This design starts from an antibody Fv modelled against a YdbC family protein from Bacillota.

Target: MNKFKYEIKKHIGIISTSSDEKVATEVNIISYNDAPEKVDIRSWNKETGRMYKGIALTYSEAQTLKDLLSNLEEN

Starting design: VH: QVQLQQSGPELVRPGVSVKISCKGSGYTFTSYFMHWVKQSHAESLEWIGVINTEQGRTNYNQKFKDKATMTVDISSSTAYLELARLTSEDSAIYYCAREDPLTNAFDYWGQGTLVTVSS VL: DIVMTQTPKFLLVSAGDKVTITCKASQSIDNSVTWYQQKPGQSPKLLIYYASNRYTGVPDRFTGSGYGTDFTFTISTVQAEDLAVYFCQQTYSEPLTFGGGTKVEIK

Modelled complex:
């Protein structure tokens, strides 16, 4: 609460960018408050560095998501 | 105890500039974004902009882009709002507010700084 | 800019009454709505974030709901100390915007 930090360990990629190109939805490997790394999916304001609502997945959860998304093309 | 302490009220003539301060204490100043909000009357809140307190990068509401300048002094854990070329329409209470990065909500607000522009 | 249309503008109620305040967003903002309370002479105070989550220390009588464009804030059993102006705010995109406020007075 009184000290919040994060470290982007690796930038995986950009899912989408807002029409004015100021906000990008990204996939990153992030450590929050020195915790173990997570696969983080969220939007960022690229002008200020503000983070928006997102989801942080363990590596195991991200692999499950990968598998589930592979099935999206067959529906 | 998280506290945002703002500078005192300002009574100024039109055309003058004013610089309002907001000192953050009880938390890591550079871990949180700072926002500024104008309250013209009891039922009117307007977002002025946000500043990255670590890097000084800003985003302004277009309405205030030519009126307001936000800065920070990390060494004193203080954010500043400068208002230029004041008119009576700038008379308001100005708040600083800390953003919780996980909720995007303003979890702590300064006490407000009354700016009165007298004709 | 996303417009937040807040209704009603004013409520006069008795202690124990239920208060219902709505905000409508001019576009879908998912659940990115925050509610604040501003008592006379004070700064705004965070009550609810992401439409329905109570901030720490906020009493259970304050609730919120909604998704998309229509959001509701409720005080189930209003108390004299709840006399305030209430604001919704969208946090979906910049510029961040507030509703016009609802003044709640207790008889």
């Amino acid at each position: 609460m009184n000290k919040f930090k994060y470290e982007i360990k690796k930038h995986i990629g950009i899912i989408s960018t807002s029409s004015d190109e100021k906000v990008a939805t990204e996939v990153n490997i992030i450590s929050y408050n020195d915790a173990p790394e997570k696969v983080d999916i969220r939007s960022w304001n690229k002008e200020t560095g503000r983070m928006y609502k997102g989801i942080a997945l363990t590596y195991s959860e991200a692999q499950t998501l990968k598998d589930l998304l592979s099935n999206l093309e067959e529906n | 105890q998280v506290q945002l302490q703002q500078s005192g009220p300002e009574l100024v003539r039109p055309g003058v500039s004013v610089k309002i301060s907001c000192k953050g204490s009880g938390y890591t100043f550079t871990s949180y974004f700072m926002h500024w909000v104008k309250q013209s009357h009891a039922e009117s809140l307007e977002w002025i902009g946000v500043i990255n307190t670590e890097q000084g990068r800003t985003n302004y509401n277009q309405k205030f882009k030519d009126k307001a300048t936000m800065t920070v002094d990390i060494s004193s854990s203080t954010a500043y709002l400068e208002l230029a070329r004041l008119t009576s329409e700038d008379s308001a209470i100005y708040y600083c507010a800390r953003e919780d990065p996980l909720t995007n909500a303003f979890d702590y607000w300064g006490q407000g700084t009354l700016v009165t522009v007298s004709s | 800019d996303i417009v937040m249309t807040q209704t009603p503008k004013f409520l006069l109620v008795s202690a124990g009454d239920k208060v219902t305040i709505t905000c409508k967003a001019s576009q879908s903002i998912d659940n990115s709505v925050t509610w604040y309370q501003q008592k006379p002479g004070q700064s705004p105070k965070l009550l609810i974030y992401y439409a329905s989550n109570r901030y720490t220390g906020v009493p259970d009588r304050f609730t919120g709901s909604g998704y998309g464009t229509d959001f509701t804030f409720t005080i189930s059993t209003v108390q004299a100390e709840d006399l305030a102006v209430y604001f919704c705010q969208q946090t979906y995109s910049e510029p961040l915007t507030f509703g016009g406020g609802t003044k709640v007075e207790i008889k």

Numbering runs sequentially along each chain, with no antibody scheme, and residues marked heavy or light belong to the binder. Heavy CDR1 lies along the target's N-terminus, Met1 to Phe4. The heavy loops also cover a target loop spanning Glu47 to Lys53, whose Arg50 pairs with heavy Glu99 and light Glu94. Light Asn31 and Tyr50 meet target Lys53.

All structures and binding effects here are computed predictions, not measurements. Each step is compared with the parent sequence, the best design so far.

## Step 1: Heavy 31

If we introduce heavy p.Ser31Ile, should we expect the binder to improve?

Prediction: No, expect a large decline. Serine rests against target Phe4 and hydrogen-bonds to its backbone. Isoleucine is bulkier and has no hydroxyl, which may be why the model cannot place this variant reliably.

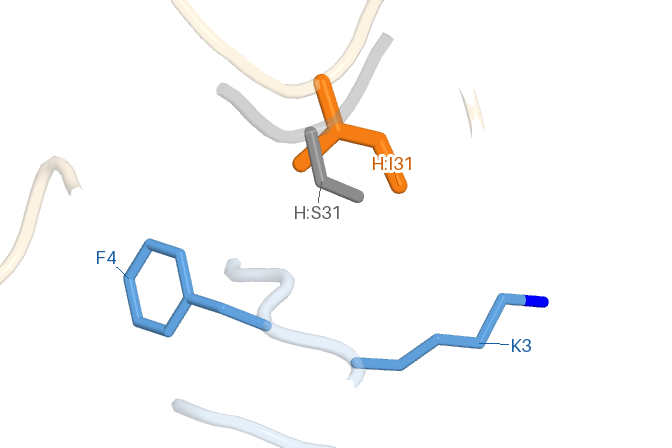
Heavy p.Ser31Ile beside target Lys3 and Phe4, with the old side chain gray, the new one orange and target residues blue. Each close-up shows one of several predicted models, with close polar atoms joined by dashes; a bond that most other predictions lack is treated as absent in the text.

## Step 2: Heavy 32, 33 and 101

What would you anticipate from heavy p.Tyr32Leu, p.Phe33His and p.Pro101Val together?

Prediction: A large decline, with no dependable pose. In the parent, heavy Tyr32 hydrogen-bonds to the target's N-terminal backbone, heavy Phe33 covers target Thr48 to Arg50, and heavy Pro101 touches target Phe4 and Met51. Any of these replacements could be responsible.

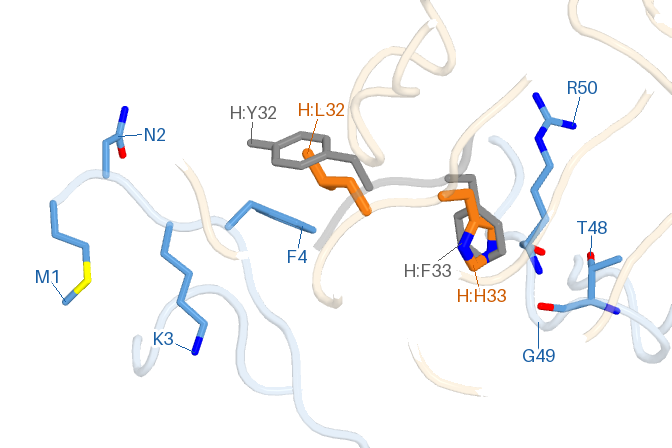
Heavy p.Tyr32Leu and p.Phe33His with target Met1 to Phe4 and Thr48 to Arg50.

## Step 3: Heavy 33

Assume heavy p.Phe33Asn is introduced alone. Is binding predicted to drop?

Prediction: Yes, steeply, and the pose becomes uncertain. A small, polar amide probably cannot replace the broad, nonpolar ring lying against target Thr48, Gly49 and Arg50.

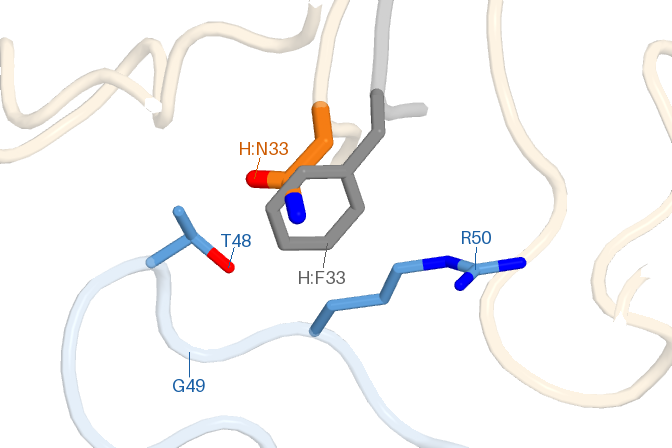
Heavy p.Phe33Asn beside target Thr48, Gly49 and Arg50.

## Step 4: Heavy 28

Does heavy p.Thr28Lys leave binding better or worse?

Prediction: Much worse, with no settled pose. Threonine shares a backbone hydrogen bond with target Asn2 and leans on target Lys3. Lysine could keep the backbone bond, but its positive charge may be unwelcome beside another lysine.

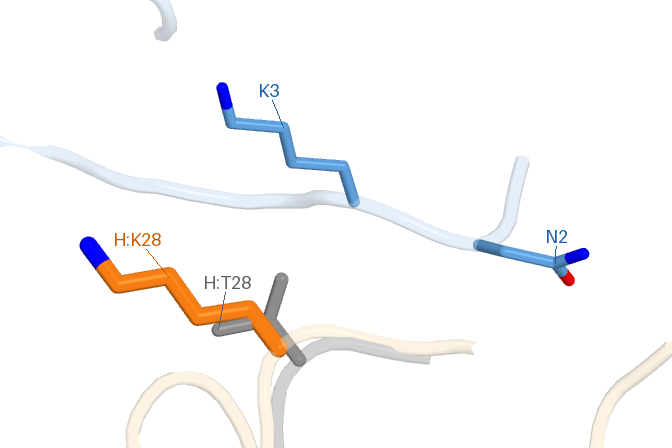
Heavy p.Thr28Lys beside target Asn2 and Lys3.

## Step 5: Heavy 26, 57 and 99

Should we expect a gain from combining heavy p.Gly26Thr, p.Arg57Gly and p.Glu99Lys?

Prediction: No, expect a large decline and an unreliable pose. Heavy Gly26 only grazes target Asn2, while heavy Arg57 hydrogen-bonds to the backbone of target Lys46 and Glu47. Reversing heavy Glu99's charge beside target Arg50 is a plausible culprit, though it is not tested alone.

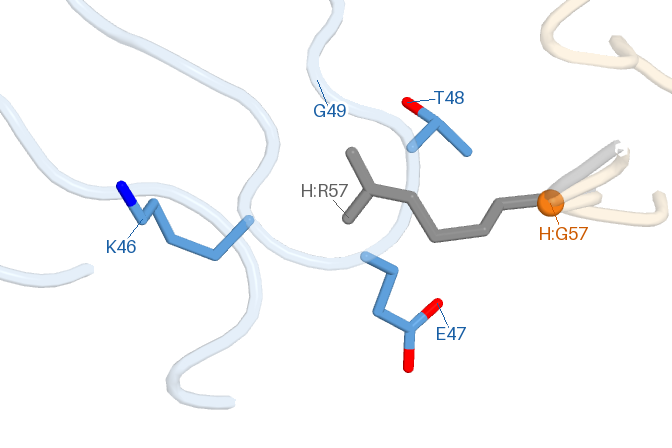
Heavy p.Arg57Gly, overlaid on the parent's pose, with target Lys46 to Gly49.

## Step 6: Heavy 31 and 102, light 50

How would binding respond to heavy p.Ser31Trp and p.Leu102Val with light p.Tyr50Glu?

Prediction: A large decline, with no trustworthy placement. Both original heavy residues touch target Phe4, and light Tyr50 lies against target Lys53. Crowding by tryptophan would fit step 1, but the effects cannot be separated.

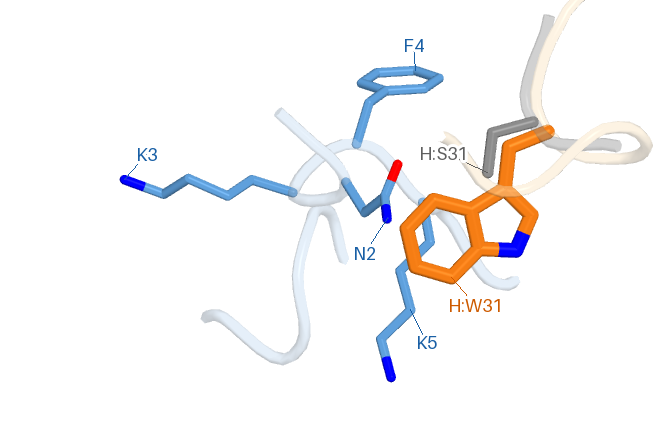
Heavy p.Ser31Trp beside target Asn2 to Lys5.

## Step 7: Heavy 57

Suppose we make heavy p.Arg57Lys. Is binding predicted to drop?

Prediction: No, it is predicted to rise. Lysine keeps the charge but gives up arginine's backbone hydrogen bonds, only brushing target Glu47 and Thr48. Elsewhere, heavy Tyr32 gains a hydrogen bond to target Phe4's backbone, and light Glu94 loses one to target Tyr52. These shifts do not clearly explain the gain. The replacement joins the parent sequence.

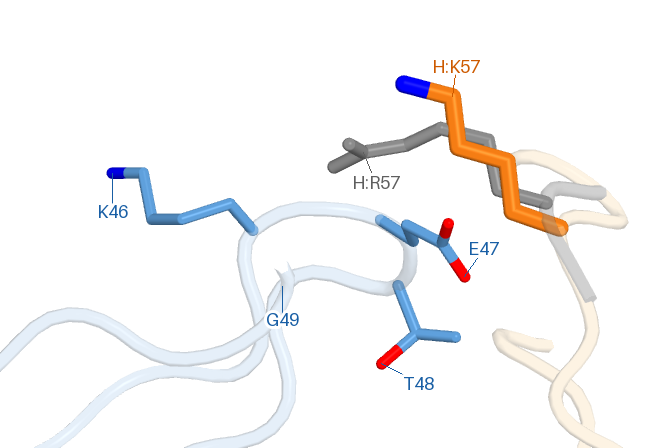
Heavy p.Arg57Lys beside target Lys46 to Gly49.

## Step 8: Light 32

Is binding better or worse with light p.Ser32Asp?

Prediction: Better. Serine hardly reaches target Lys53, whereas aspartate sits against it and forms a salt bridge. That charge pairing is the likely benefit, and the replacement is carried forward.

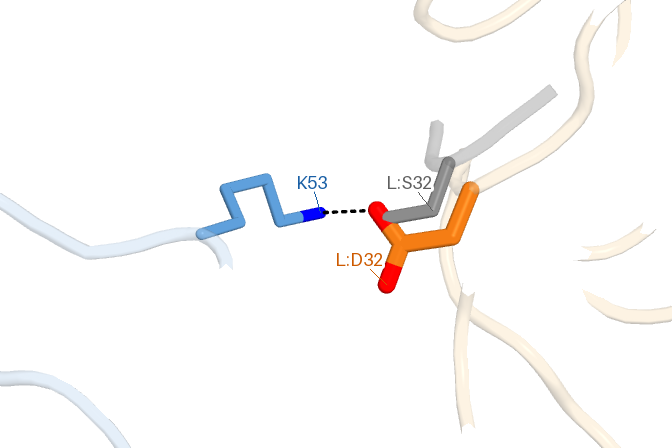
Light p.Ser32Asp beside target Lys53.

## Step 9: Heavy 104

If we introduce heavy p.Asn104Tyr, should the binder improve?

Prediction: No, expect a large decline. Asparagine now hydrogen-bonds to the backbone of target Met51 and Lys53. Tyrosine's large ring probably cannot reproduce that geometry, and the model finds no convincing pose.

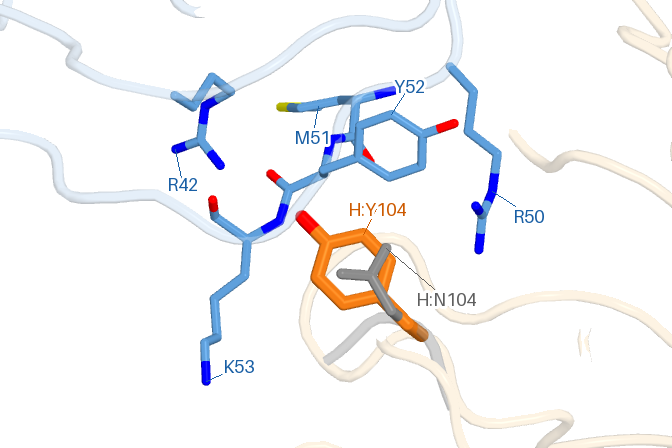
Heavy p.Asn104Tyr with target Arg42 and Arg50 to Lys53.

## Step 10: Heavy 55 and 59, light 55

What would you anticipate from heavy p.Gln55Ser and p.Asn59Ser with light p.Tyr55His?

Prediction: An improvement. Heavy 55 loses a faint contact with target Thr48, heavy 59 still skims target Asn45 and Thr48, and light 55 has no stable target contact either way. Heavy Asn104 loses its bond to target Lys53's backbone. The contacts do not explain the gain, and no single replacement can take the credit. All three enter the parent sequence.

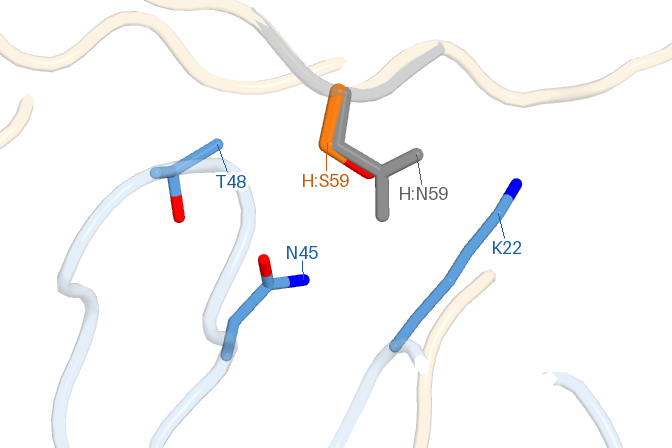
Heavy p.Asn59Ser with target Lys22, Asn45 and Thr48.

## Step 11: Light 94

Assume light p.Glu94Asp is introduced. Is binding predicted to drop?

Prediction: Yes, it is predicted to drop. Aspartate keeps the salt bridge with target Arg50 but loses the hydrogen bond to target Asn45. One carbon shorter, it apparently cannot serve both partners.

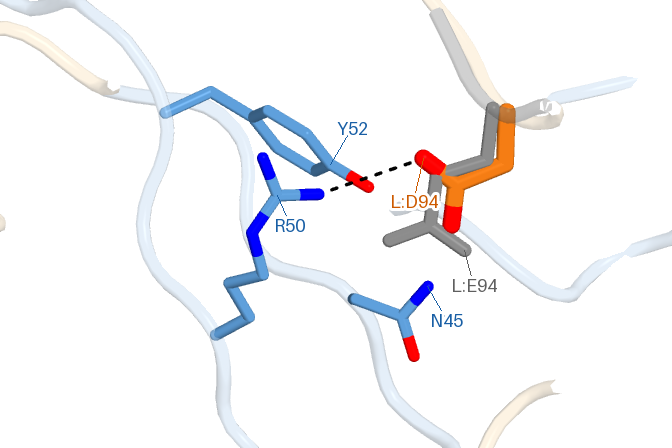
Light p.Glu94Asp with target Asn45, Arg50 and Tyr52.

## Step 12: Heavy 104

Does heavy p.Asn104Asp leave binding better or worse?

Prediction: Much worse. The hydrogen bond to target Met51's backbone disappears, leaving only glancing contact with target Arg50 to Lys53. Aspartate matches asparagine's size but lacks its amide donor. Together with step 9, this suggests that both compact shape and hydrogen donation matter.

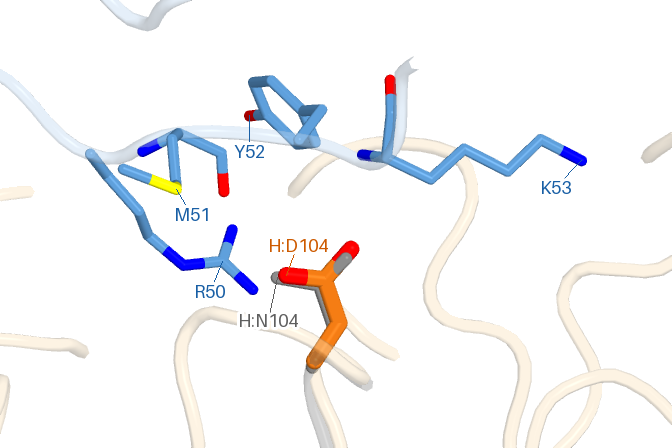
Heavy p.Asn104Asp beside target Arg50 to Lys53.

## Step 13: Heavy 59

Should we expect heavy p.Ser59Arg to improve the binder?

Prediction: No, expect a large decline. Where serine makes little contact, arginine presses against target Asn45, Glu47 and Thr48 and forms a salt bridge with Glu47. Light Glu94 also regains its bond to target Tyr52. But the arginine comes close to target Lys22, and repulsion may outweigh those additions.

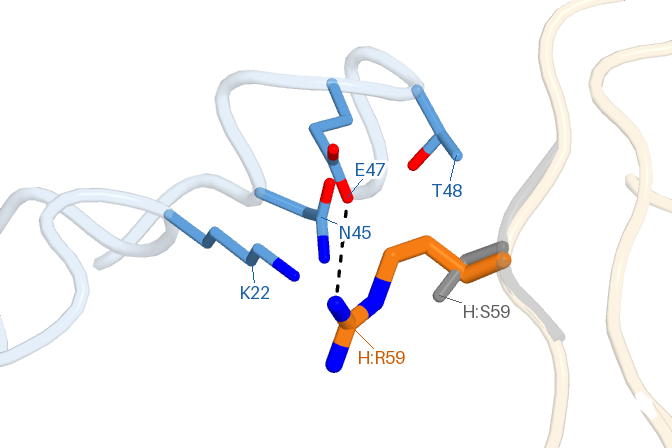
Heavy p.Ser59Arg with target Lys22, Asn45, Glu47 and Thr48.

## Step 14: Light 32

If you try light p.Asp32Tyr, what happens to binding?

Prediction: A large decline. Tyrosine lies against target Tyr52 and Lys53 and hydrogen-bonds to the latter's backbone, but the salt bridge is gone. Heavy Thr28 and Tyr32 also lose some packing at the target's N-terminus. Charge seems more valuable here than added surface.

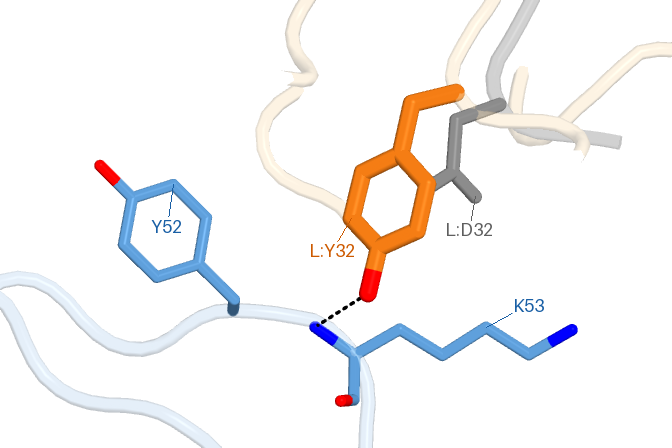
Light p.Asp32Tyr beside target Tyr52 and Lys53.

## Step 15: Heavy 101

Suppose we make heavy p.Pro101Phe. Is binding predicted to drop?

Prediction: Yes, sharply. Proline nestles among target Met1, Phe4 and Met51. Phenylalanine keeps the latter two and reaches target Tyr32, but loses Met1. Heavy Tyr32 also lets go of target Met1, and heavy Ser31 stops packing against target Phe4. The larger ring may push the target's N-terminus out of place.

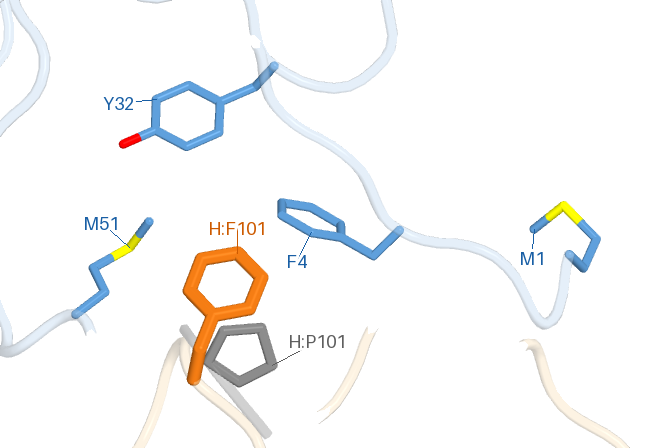
Heavy p.Pro101Phe with target Met1, Phe4, Tyr32 and Met51.

## Step 16: Light 92

Is binding better or worse with light p.Tyr92Phe?

Prediction: Neither; it looks about equal. Both rings merely graze target Tyr52, so the hydroxyl probably contributes little. The parent sequence keeps its tyrosine.

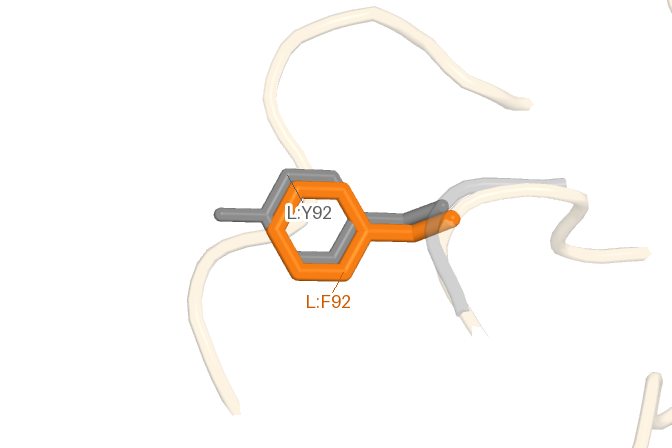
Light p.Tyr92Phe, with no target residue close enough to be drawn.

## Step 17: Heavy 50

If we introduce heavy p.Val50Arg, should we expect an improvement?

Prediction: No, expect a large decline and an uncertain pose. Valine offers a small nonpolar surface to target Arg50. Arginine probably both crowds and repels that residue.

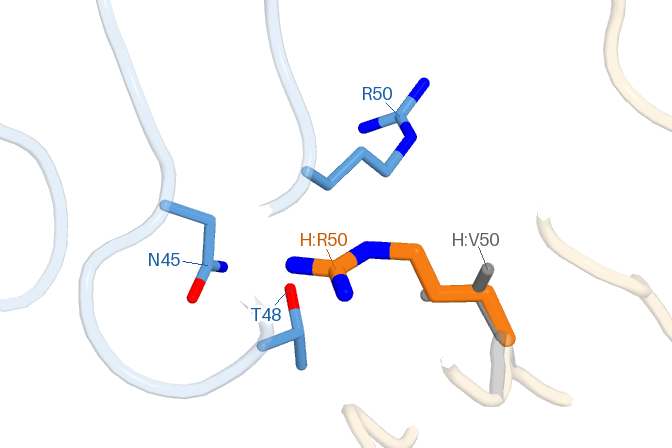
Heavy p.Val50Arg, overlaid on the parent's pose, with target Asn45, Thr48 and Arg50.

## Step 18: Light 30, 32 and 50

What would you anticipate from light p.Asp30Gly, p.Asp32Phe and p.Tyr50Phe together?

Prediction: A large decline. Both phenylalanines touch target Lys53, but it loses the salt bridge from light 32, the hydrogen bond from light Asn31 and a faint contact from light 30. Packing also slips between heavy Tyr32 and target Lys3, and between heavy Glu99 and target Arg50. Losing negative charge fits step 14, though no replacement is isolated here.

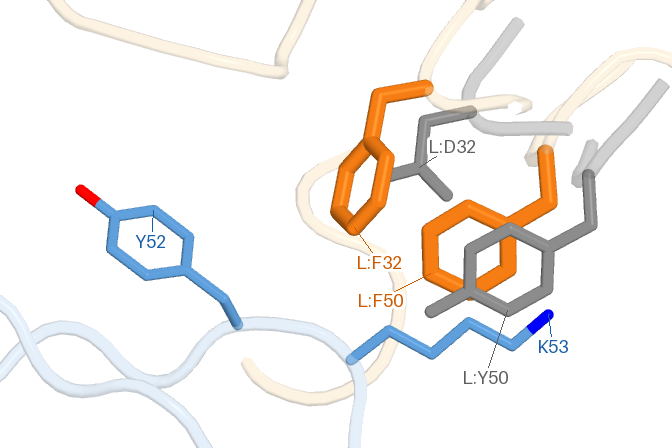
Light p.Asp32Phe and p.Tyr50Phe beside target Tyr52 and Lys53.

## What this target wants

The best design comes from step 10 and carries heavy p.Gln55Ser, p.Arg57Lys and p.Asn59Ser with light p.Ser32Asp and p.Tyr55His. Its modelled interface is confident, and it is predicted to bind far better than the start.

Final design: VH: QVQLQQSGPELVRPGVSVKISCKGSGYTFTSYFMHWVKQSHAESLEWIGVINTESGKTSYNQKFKDKATMTVDISSSTAYLELARLTSEDSAIYYCAREDPLTNAFDYWGQGTLVTVSS VL: DIVMTQTPKFLLVSAGDKVTITCKASQSIDNDVTWYQQKPGQSPKLLIYYASNRHTGVPDRFTGSGYGTDFTFTISTVQAEDLAVYFCQQTYSEPLTFGGGTKVEIK

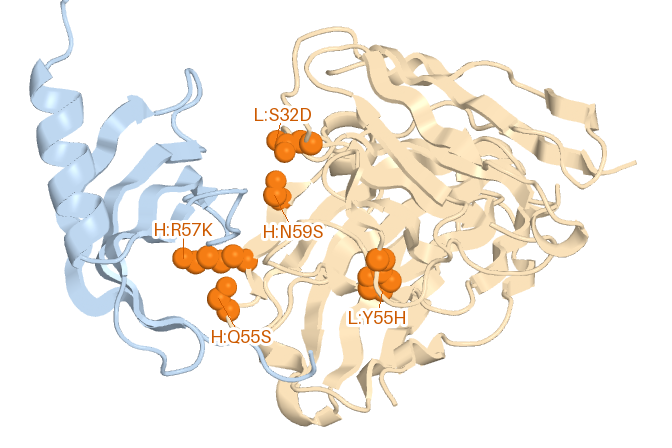
The whole final complex, with the target pale blue, the binder pale orange and side chains that differ from the start as orange spheres.

The predictions favor acidic partners for the target's positive charges. Target Arg50 pairs with heavy Glu99 and light Glu94, whose length also lets it reach target Asn45. Heavy Phe33 and Val50 supply nonpolar packing around that arginine. Target Lys53 is best served by light Asp32, alongside light Asn31 and Tyr50.

Along the target's N-terminus, they favor keeping heavy Thr28, Ser31 and Pro101 compact, with heavy Tyr32 and Leu102 completing the fit. Heavy 104 is best left as asparagine, bonded to target Met51's backbone, while heavy 57 prefers lysine to arginine.

The changes they disfavor are extra bulk at heavy 31, 101 or 104, aromatic rings in place of light Asp32, and new positive charge near target Lys3, Lys22 or Arg50. Even a new salt bridge can accompany weaker predicted binding when it brings like charges together.